Reading the interface between a nanobody and a bacterial monooxygenase

Our target is an antibiotic biosynthesis monooxygenase from a Dehalococcoidia bacterium. Here is its sequence: MIVLIANLKVTEGKGNDVIEAFKEVVPKIRQDPGTVAYNILQAADDPDKITVYEKYENLEALQYHGQTEHFREFGRSTRDLFAGRAEITRYEEVV

The site combines a helical stretch, neighbouring strands and a loop. Against it we have a nanobody that starts out as: EVQLQESGGGLVQAGGSLRLSCAASGRTFLISPMGWFRQAPGKEREFVAEILLVGGKTYYADSVKGRFTISRDNAKNTVYLQMNSLKPEDTAVYYCAAGSGGYYEYDYWGQGTQVTVSS

The two are predicted to dock like this:
């Protein structure tokens, strides 16, 4: 299992726009082979603070996710909603 | 952080061939897909070729179709660009690029390798 936590660099004031864009793509992402979980978290006290919890069976599933047309289209359509590269950490699921 | 390192550039006569390599290192779990771009003096950087790391589907700019082939090795951390039937207009700095998923299409870039095609 590969677990990722991605902390997004959302452009100030665009957090709800990011959430709306994710609502359209997440159902497709969850159907990708080997995607176990894909959850979008918005901080209760800061709408621009958005974190993505991602879980994949293996590295091939993670790579597949990154190359799908629906995820690349998401990237193109949301380019202006982000102020920089997401901060992504890989975790080992220990329990 | 991902590092991309190109190699294989050089000087070649028109009609000749070169093979470029790009090795990815560091946090390589972050990348998919990989591709090649080029920039000639006084021109904008332009797309050359792309390969999807799962399934291996390839895409090419019209100007290189039939002459260039992108491929990867079994490690999935290295891609190649085989350039055949080279023309003077292929002269450029060639950059390896990798995407980190849908947040940015290509956000990791190599430093580039010079390809010069003499007539």
């Amino acid at each position: 299992m590969i677990v990722l936590i991605a902390n997004l660099k959302v452009t100030e004031g665009k957090g709800n726009d990011v959430i709306e864009a994710f609502k359209e793509v997440v159902p497709k992402i969850r159907q990708d082979p080997g995607t176990v979980a894909y959850n979008i978290l918005q901080a209760a006290d800061d709408p621009d603070k958005i974190t993505v919890y991602e879980k994949y069976e293996n590295l091939e599933a993670l790579q597949y996710h990154g190359q799908t047309e629906h995820f690349r289209e998401f990237g193109r359509s949301t380019r202006d909603l982000f102020a920089g590269r997401a901060e992504i950490t890989r975790y080992e699921e220990v329990v | 952080e991902v590092q991309l390192q190109e190699s294989g550039g050089g000087l070649v006569q028109a009609g000749g061939s070169l093979r470029l390599s790009c090795a990815a290192s560091g946090r390589t779990f972050l990348i998919s897909p990989m591709g090649w771009f080029r920039q000639a003096p006084g021109k904008e950087r332009e797309f050359v070729a792309e390969i999807l790391l799962v399934g291996g589907k390839t895409y090419y700019a019209d100007s290189v179709k039939g002459r260039f082939t992108i491929s990867r090795d079994n490690a999935k951390n290295t891609v190649y660009l085989q350039m055949n039937s080279l023309k003077p207009e292929d002269t450029a700095v060639y950059y390896c690029a990798a995407g980190s998923g849908g947040y940015y299409e290509y956000d990791y870039w190599g430093q580039g390798t010079q390809v010069t095609v003499s007539s």

Both chains are numbered sequentially, without an antibody numbering scheme. Every structure and every effect on binding here is computed rather than measured.

The target's helical stretch, L59 to R79, offers glutamines Q63 and Q67 and arginines R72 and R76. Its loop supplies G84 and R85, and its strands L4, I88 and R90. Of the nanobody's binding loops, CDR1 bridges strands and helix, CDR2 lies by the glutamines, and CDR3 reaches from the helical arginines to the loop. Each variant is built on the best sequence so far, the working design, and compared with it.

We begin with two binder swaps, L to Y at position 52 in CDR2 and Y to S at position 108 in CDR3. The leucine rests against target Q67, and the tyrosine against target R85. Together, these swaps are predicted to weaken binding. Y52 keeps the Q67 contact and hydrogen bonds to target R72, but S108 hardly reaches R85. Although binder Y104 picks up target R79, binder D107 loses its salt bridge to R85, and binder G102 its backbone bond to target G75. A loosened CDR3 may outweigh the gains.

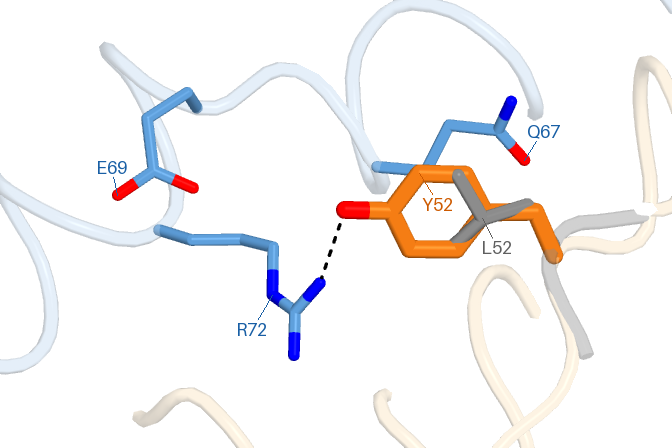
L to Y at binder position 52, with the old side chain in gray, the new one in orange, and target Q67, E69 and R72 in blue. Each close-up shows one of several predicted models, with close polar atoms joined by dashes; a bond that most other predictions lack is treated as absent in the text.

Now take Y to A at position 103 and D to E at position 107, both in CDR3. Y103 nestles among target L8, F71, F74 and A86 and hydrogen bonds to Y38, while D107 holds target R85 by a salt bridge and a backbone hydrogen bond. This variant is expected to leave the nanobody far less able to bind. It cannot be placed reliably on the target. Stripping a ring from hydrophobic surroundings is the likelier cause, though the longer acid could contribute.

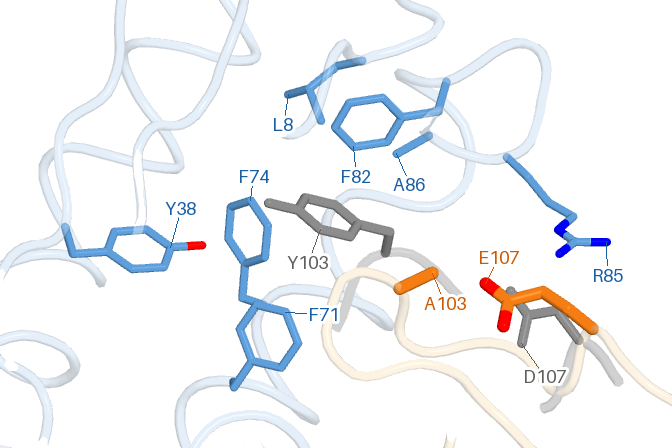
Y to A at binder position 103 and D to E at 107, with target residues including Y38, F71, F74 and R85.

Next come L to V at position 30 in CDR1 and Y to T at position 104 in CDR3. L30 touches target I88, while Y104 lies along target G84 and R85 and bonds to the G84 backbone. In this mutant, predicted binding is diminished. V30 meets target L62 instead, and T104 only grazes G75. Binder Y103 gains target A6, but binder S32 lets go of Q63, and the bond from binder G102 to G75 disappears. The shorter side chains may let both loops shift.

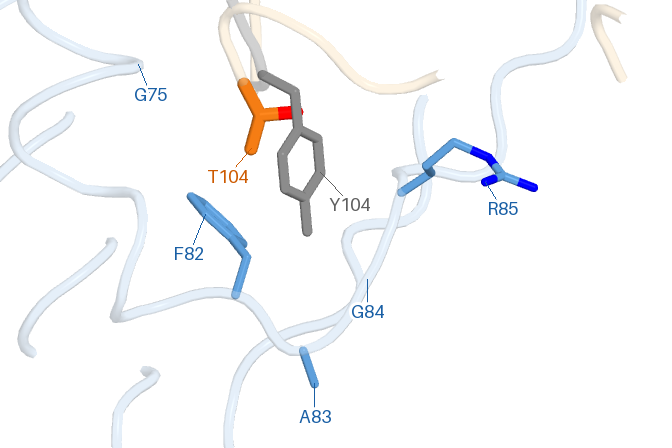
Y to T at binder position 104, near target G75, G84 and R85.

What about F to L at position 29? This CDR1 ring sits against target L4, L62 and R90, where strands meet helix. The change hurts modelled binding badly, and no trustworthy arrangement of the complex emerges. Leucine is hydrophobic too, so this patch probably needs the size or flat face of the ring.

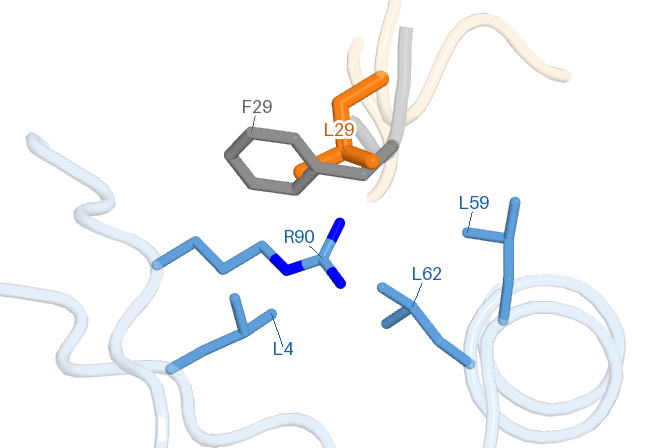
F to L at binder position 29, with target L4, L59, L62 and R90.

Still on the starting sequence, we try L to I at position 53 and Y to W at position 103. L53 in CDR2 bonds through its backbone to target Q67, and Y103 has its hydrophobic neighbours and its bond to target Y38. These swaps are predicted to strengthen binding, and both enter the working design. I53 keeps the backbone bond and adds contact with target Q63, while binder P33 now meets target R72. Yet W103 only brushes target G75 and F82, and binder G102 loses its bond to G75. A better fit along the helix may be responsible, but the contacts don't fully explain the gain, and neither swap can take the credit alone.

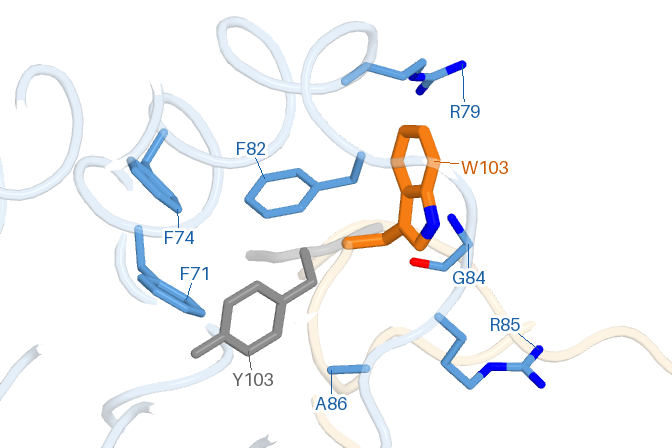
Y to W at binder position 103, with target residues including F71, F74, F82 and A86.

From there we make R to M at position 27, where the CDR1 arginine hydrogen bonds to the backbone of target I88. The variant is predicted to be much less able to bind. Methionine makes only glancing contact with I88, and a new contact between binder V54 and target Q67 doesn't compensate. Its side chain cannot donate a hydrogen bond, so it probably removes an anchor on the strand.

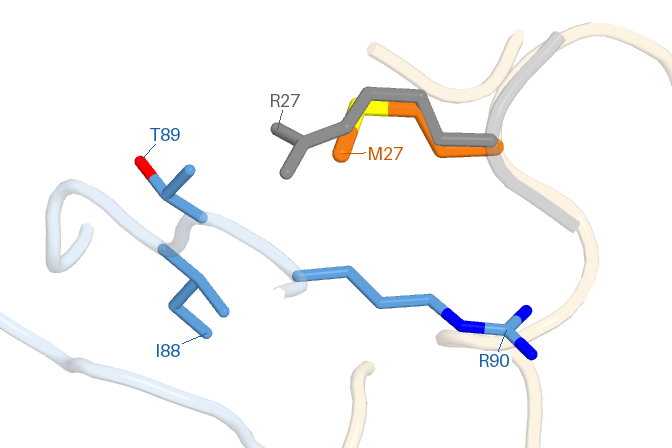
R to M at binder position 27, beside target I88, T89 and R90.

Consider S to R at position 32 with Y to W at position 104. S32 in CDR1 tucks against target Q63 and G66, bonding to the Q63 backbone and to Q67. Y104 has no consistent partner in the working design. Computed binding is reduced. R32 retains only the G66 contact, even as W104 spreads over target R79, G84 and R85 and other contacts form elsewhere. The serine's hydrogen bonds may be worth more than that added surface.

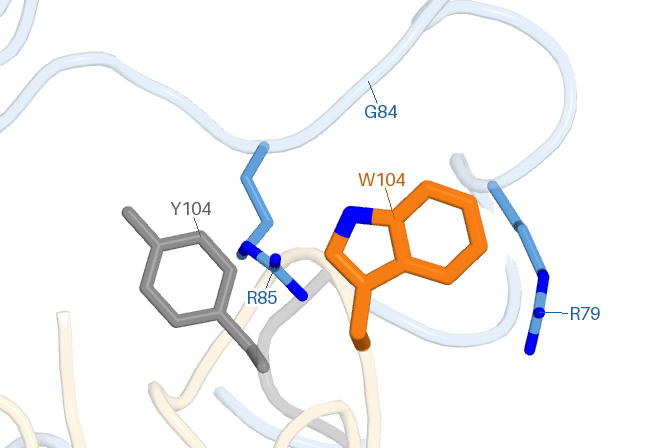
Y to W at binder position 104, with the old binder laid onto the new pose beside target R79, G84 and R85.

Over in CDR2, we try L to G at position 52, the leucine that leans on target Q67. This change is expected to hurt binding severely, and the nanobody finds no dependable placement. Glycine removes the side chain and frees the backbone, so both the contact and the loop's shape may suffer.

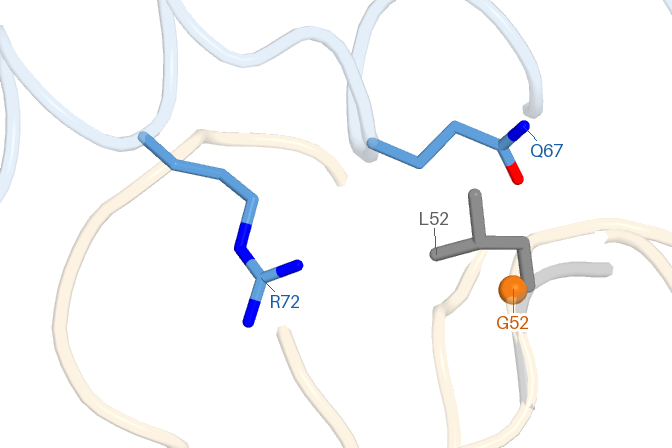
L to G at binder position 52, laid onto the earlier design's pose near target Q67 and R72.

Now we have F to I at position 29, the ring that meets target L4, L62 and R90. The swap greatly weakens predicted binding, leaving the complex's geometry uncertain. Leucine and isoleucine branch differently but fare alike, which supports the idea that the aromatic ring matters.

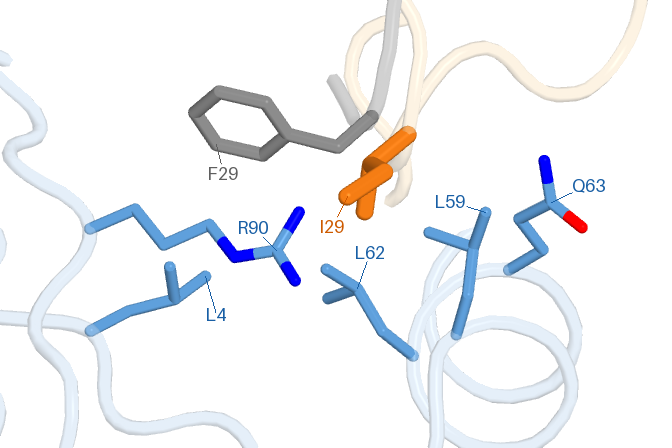
F to I at binder position 29, laid onto the earlier design's pose near target L4, L62 and R90.

Next door are L to W at position 30 and I to L at position 31. L30 contacts target I88, while I31 just skims target Q63. This variant is expected to be far less capable of binding. There is no reliable structure to inspect. Tryptophan may be too bulky here, or the altered branching at 31 may disturb CDR1.

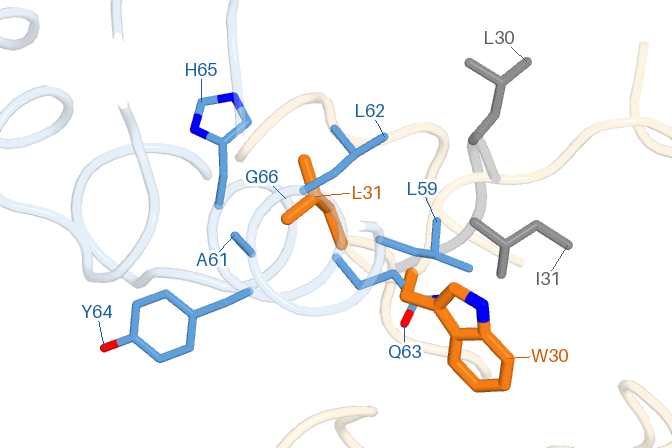
L to W at binder position 30 and I to L at 31, laid onto the earlier design's pose near target L59, L62 and Q63.

We turn to I to Y at position 53 and Y to M at position 104. I53 touches target Q63 and bonds through its backbone to Q67, and Y104 still lacks a regular partner. Modelled binding is diminished. Y53 keeps both interactions and M104 scarcely meets target G84, but binder S32 loses its hydrogen bond to Q67. That small difference doesn't clearly explain the result.

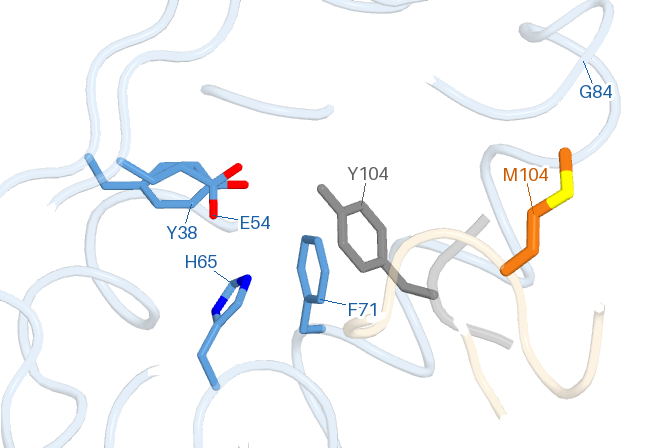
Y to M at binder position 104, with target Y38, E54, H65, F71 and G84.

Then comes Y to G at position 104 by itself, replacing that same unpartnered tyrosine. The change is roughly neutral for predicted binding, and the working design keeps Y104. The glycine backbone hydrogen bonds to target R72. Either the ring contributes little in this setting, or the new bond offsets its removal.

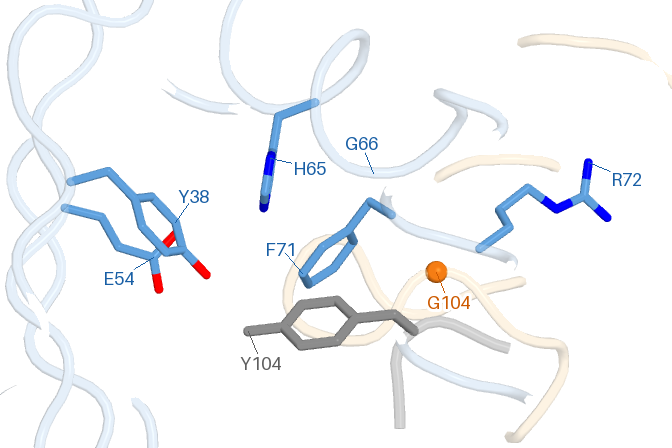
Y to G at binder position 104, with target residues including H65, G66, F71 and R72.

Back in CDR1, we make P to F at position 33, where proline lies against target R72. This swap is predicted to strengthen binding greatly, and it joins the working design. F33 touches both Q67 and R72. Binder I31 gains a backbone bond to target Q63, and framework residue E1 forms a salt bridge with target R85. Binder S32 trades its hydrogen bond to Q67 for simple contact. A broad ring suits the flat ends of glutamine and arginine side chains, and removing proline may also let the loop settle differently.

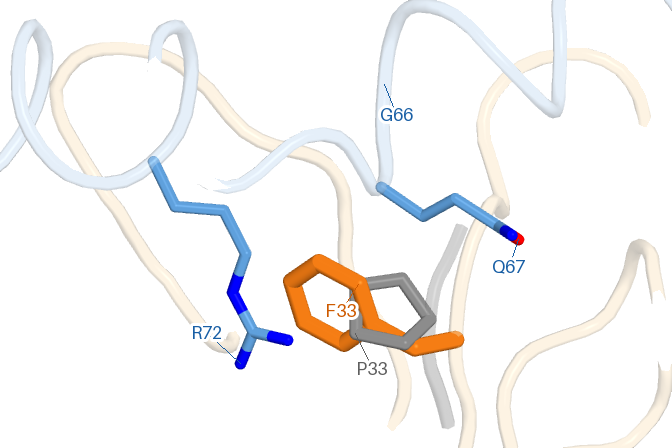
P to F at binder position 33, with target G66, Q67 and R72.

On that design we try S to L at position 32 and Y to G at position 108. S32 bonds to the backbone of target Q63 and fits against Q63, G66 and Q67, while Y108 rests on target R85. The variant is computed to be much less able to bind, with no credible docked arrangement. Leucine may crowd the helix and cannot replace the hydroxyl's bond, though losing the ring beside R85 could matter too.

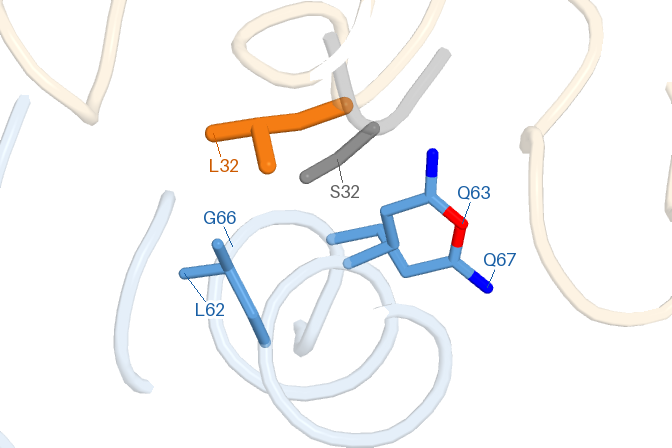
S to L at binder position 32, with target L62, Q63, G66 and Q67.

Another pairing is L to K at position 52 and D to Q at position 107. L52 contacts target Q67, and D107 now holds target R85 only through a backbone bond. Predicted binding is essentially preserved, and neither swap is carried forward. Both interactions survive, although K52 brings a positive charge near target R72. Two contacts the working design has regained drop out, binder G102 with target G75 and binder Y104 with target G84. Lysine's long stem can plausibly stand in for leucine, and a backbone bond needs no acidic side chain.

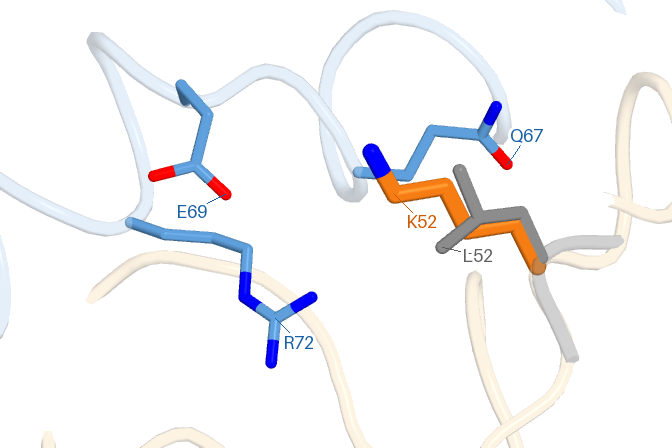
L to K at binder position 52, with target Q67, E69 and R72.

Now consider S to T at position 32 and L to V at position 52. The serine fits against target Q63, G66 and Q67, and the leucine also meets Q67. The combined change hurts predicted binding sharply, and the nanobody's position becomes unclear. Both new residues branch next to the backbone. Threonine may crowd a tight spot and valine may fall short of Q67, but we can't separate their effects.

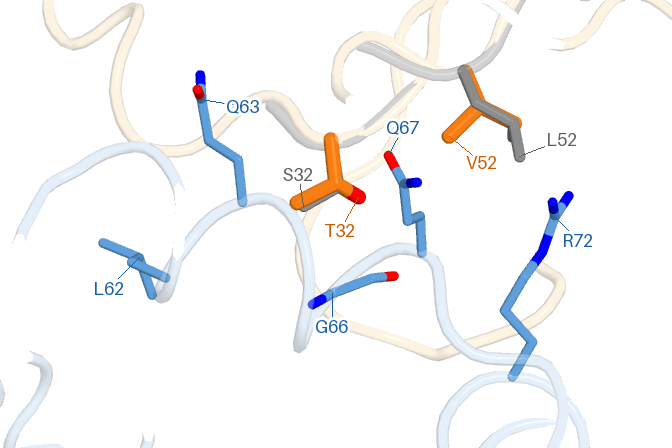
S to T at binder position 32 and L to V at 52, laid onto the earlier design's pose near target Q63, G66, Q67 and R72.

The best design overall therefore carries P to F at position 33, L to I at position 53 and Y to W at position 103. Its interface is confidently modelled, and it is predicted to bind far better than the start. Its sequence is: EVQLQESGGGLVQAGGSLRLSCAASGRTFLISFMGWFRQAPGKEREFVAEILIVGGKTYYADSVKGRFTISRDNAKNTVYLQMNSLKPEDTAVYYCAAGSGGWYEYDYWGQGTQVTVSS

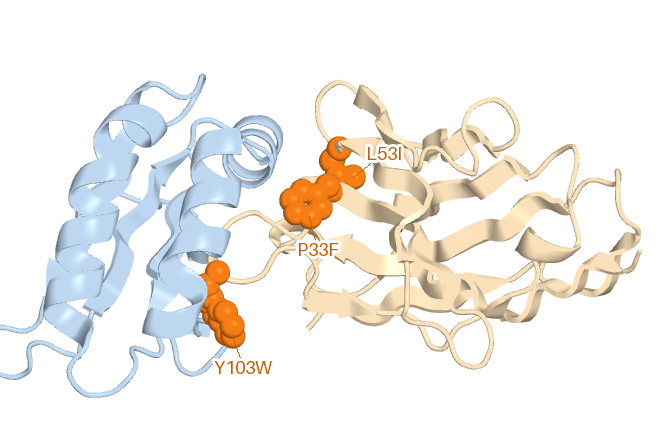
The whole final complex, with the target in pale blue, the binder in pale orange and the side chains that differ from the start as orange spheres.

So what does this target want? In the binder's CDR1, the predictions favor arginine at 27 to bond to the target's I88 backbone, phenylalanine at 29 against L4, L62 and R90, and phenylalanine at 33 across Q67 and R72. They also favor keeping leucine at 30 and a small, hydrogen-bonding serine at 32, though that evidence comes from paired swaps.

In CDR2, they favor a side chain at 52 with leucine's reach toward target Q67, and isoleucine at 53 in combination with tryptophan at 103 in CDR3. The binder's acidic E50 and E105 pair with the target's helical arginines, and Y108 covers R85, although none is tested alone. Positions 104 and 107 appear more forgiving. The swaps to avoid, by these predictions, are aliphatic replacements at 29, loss of the hydrogen bond donor at 27, glycine at 52, and probably added bulk at 32 or removal of the ring at 103.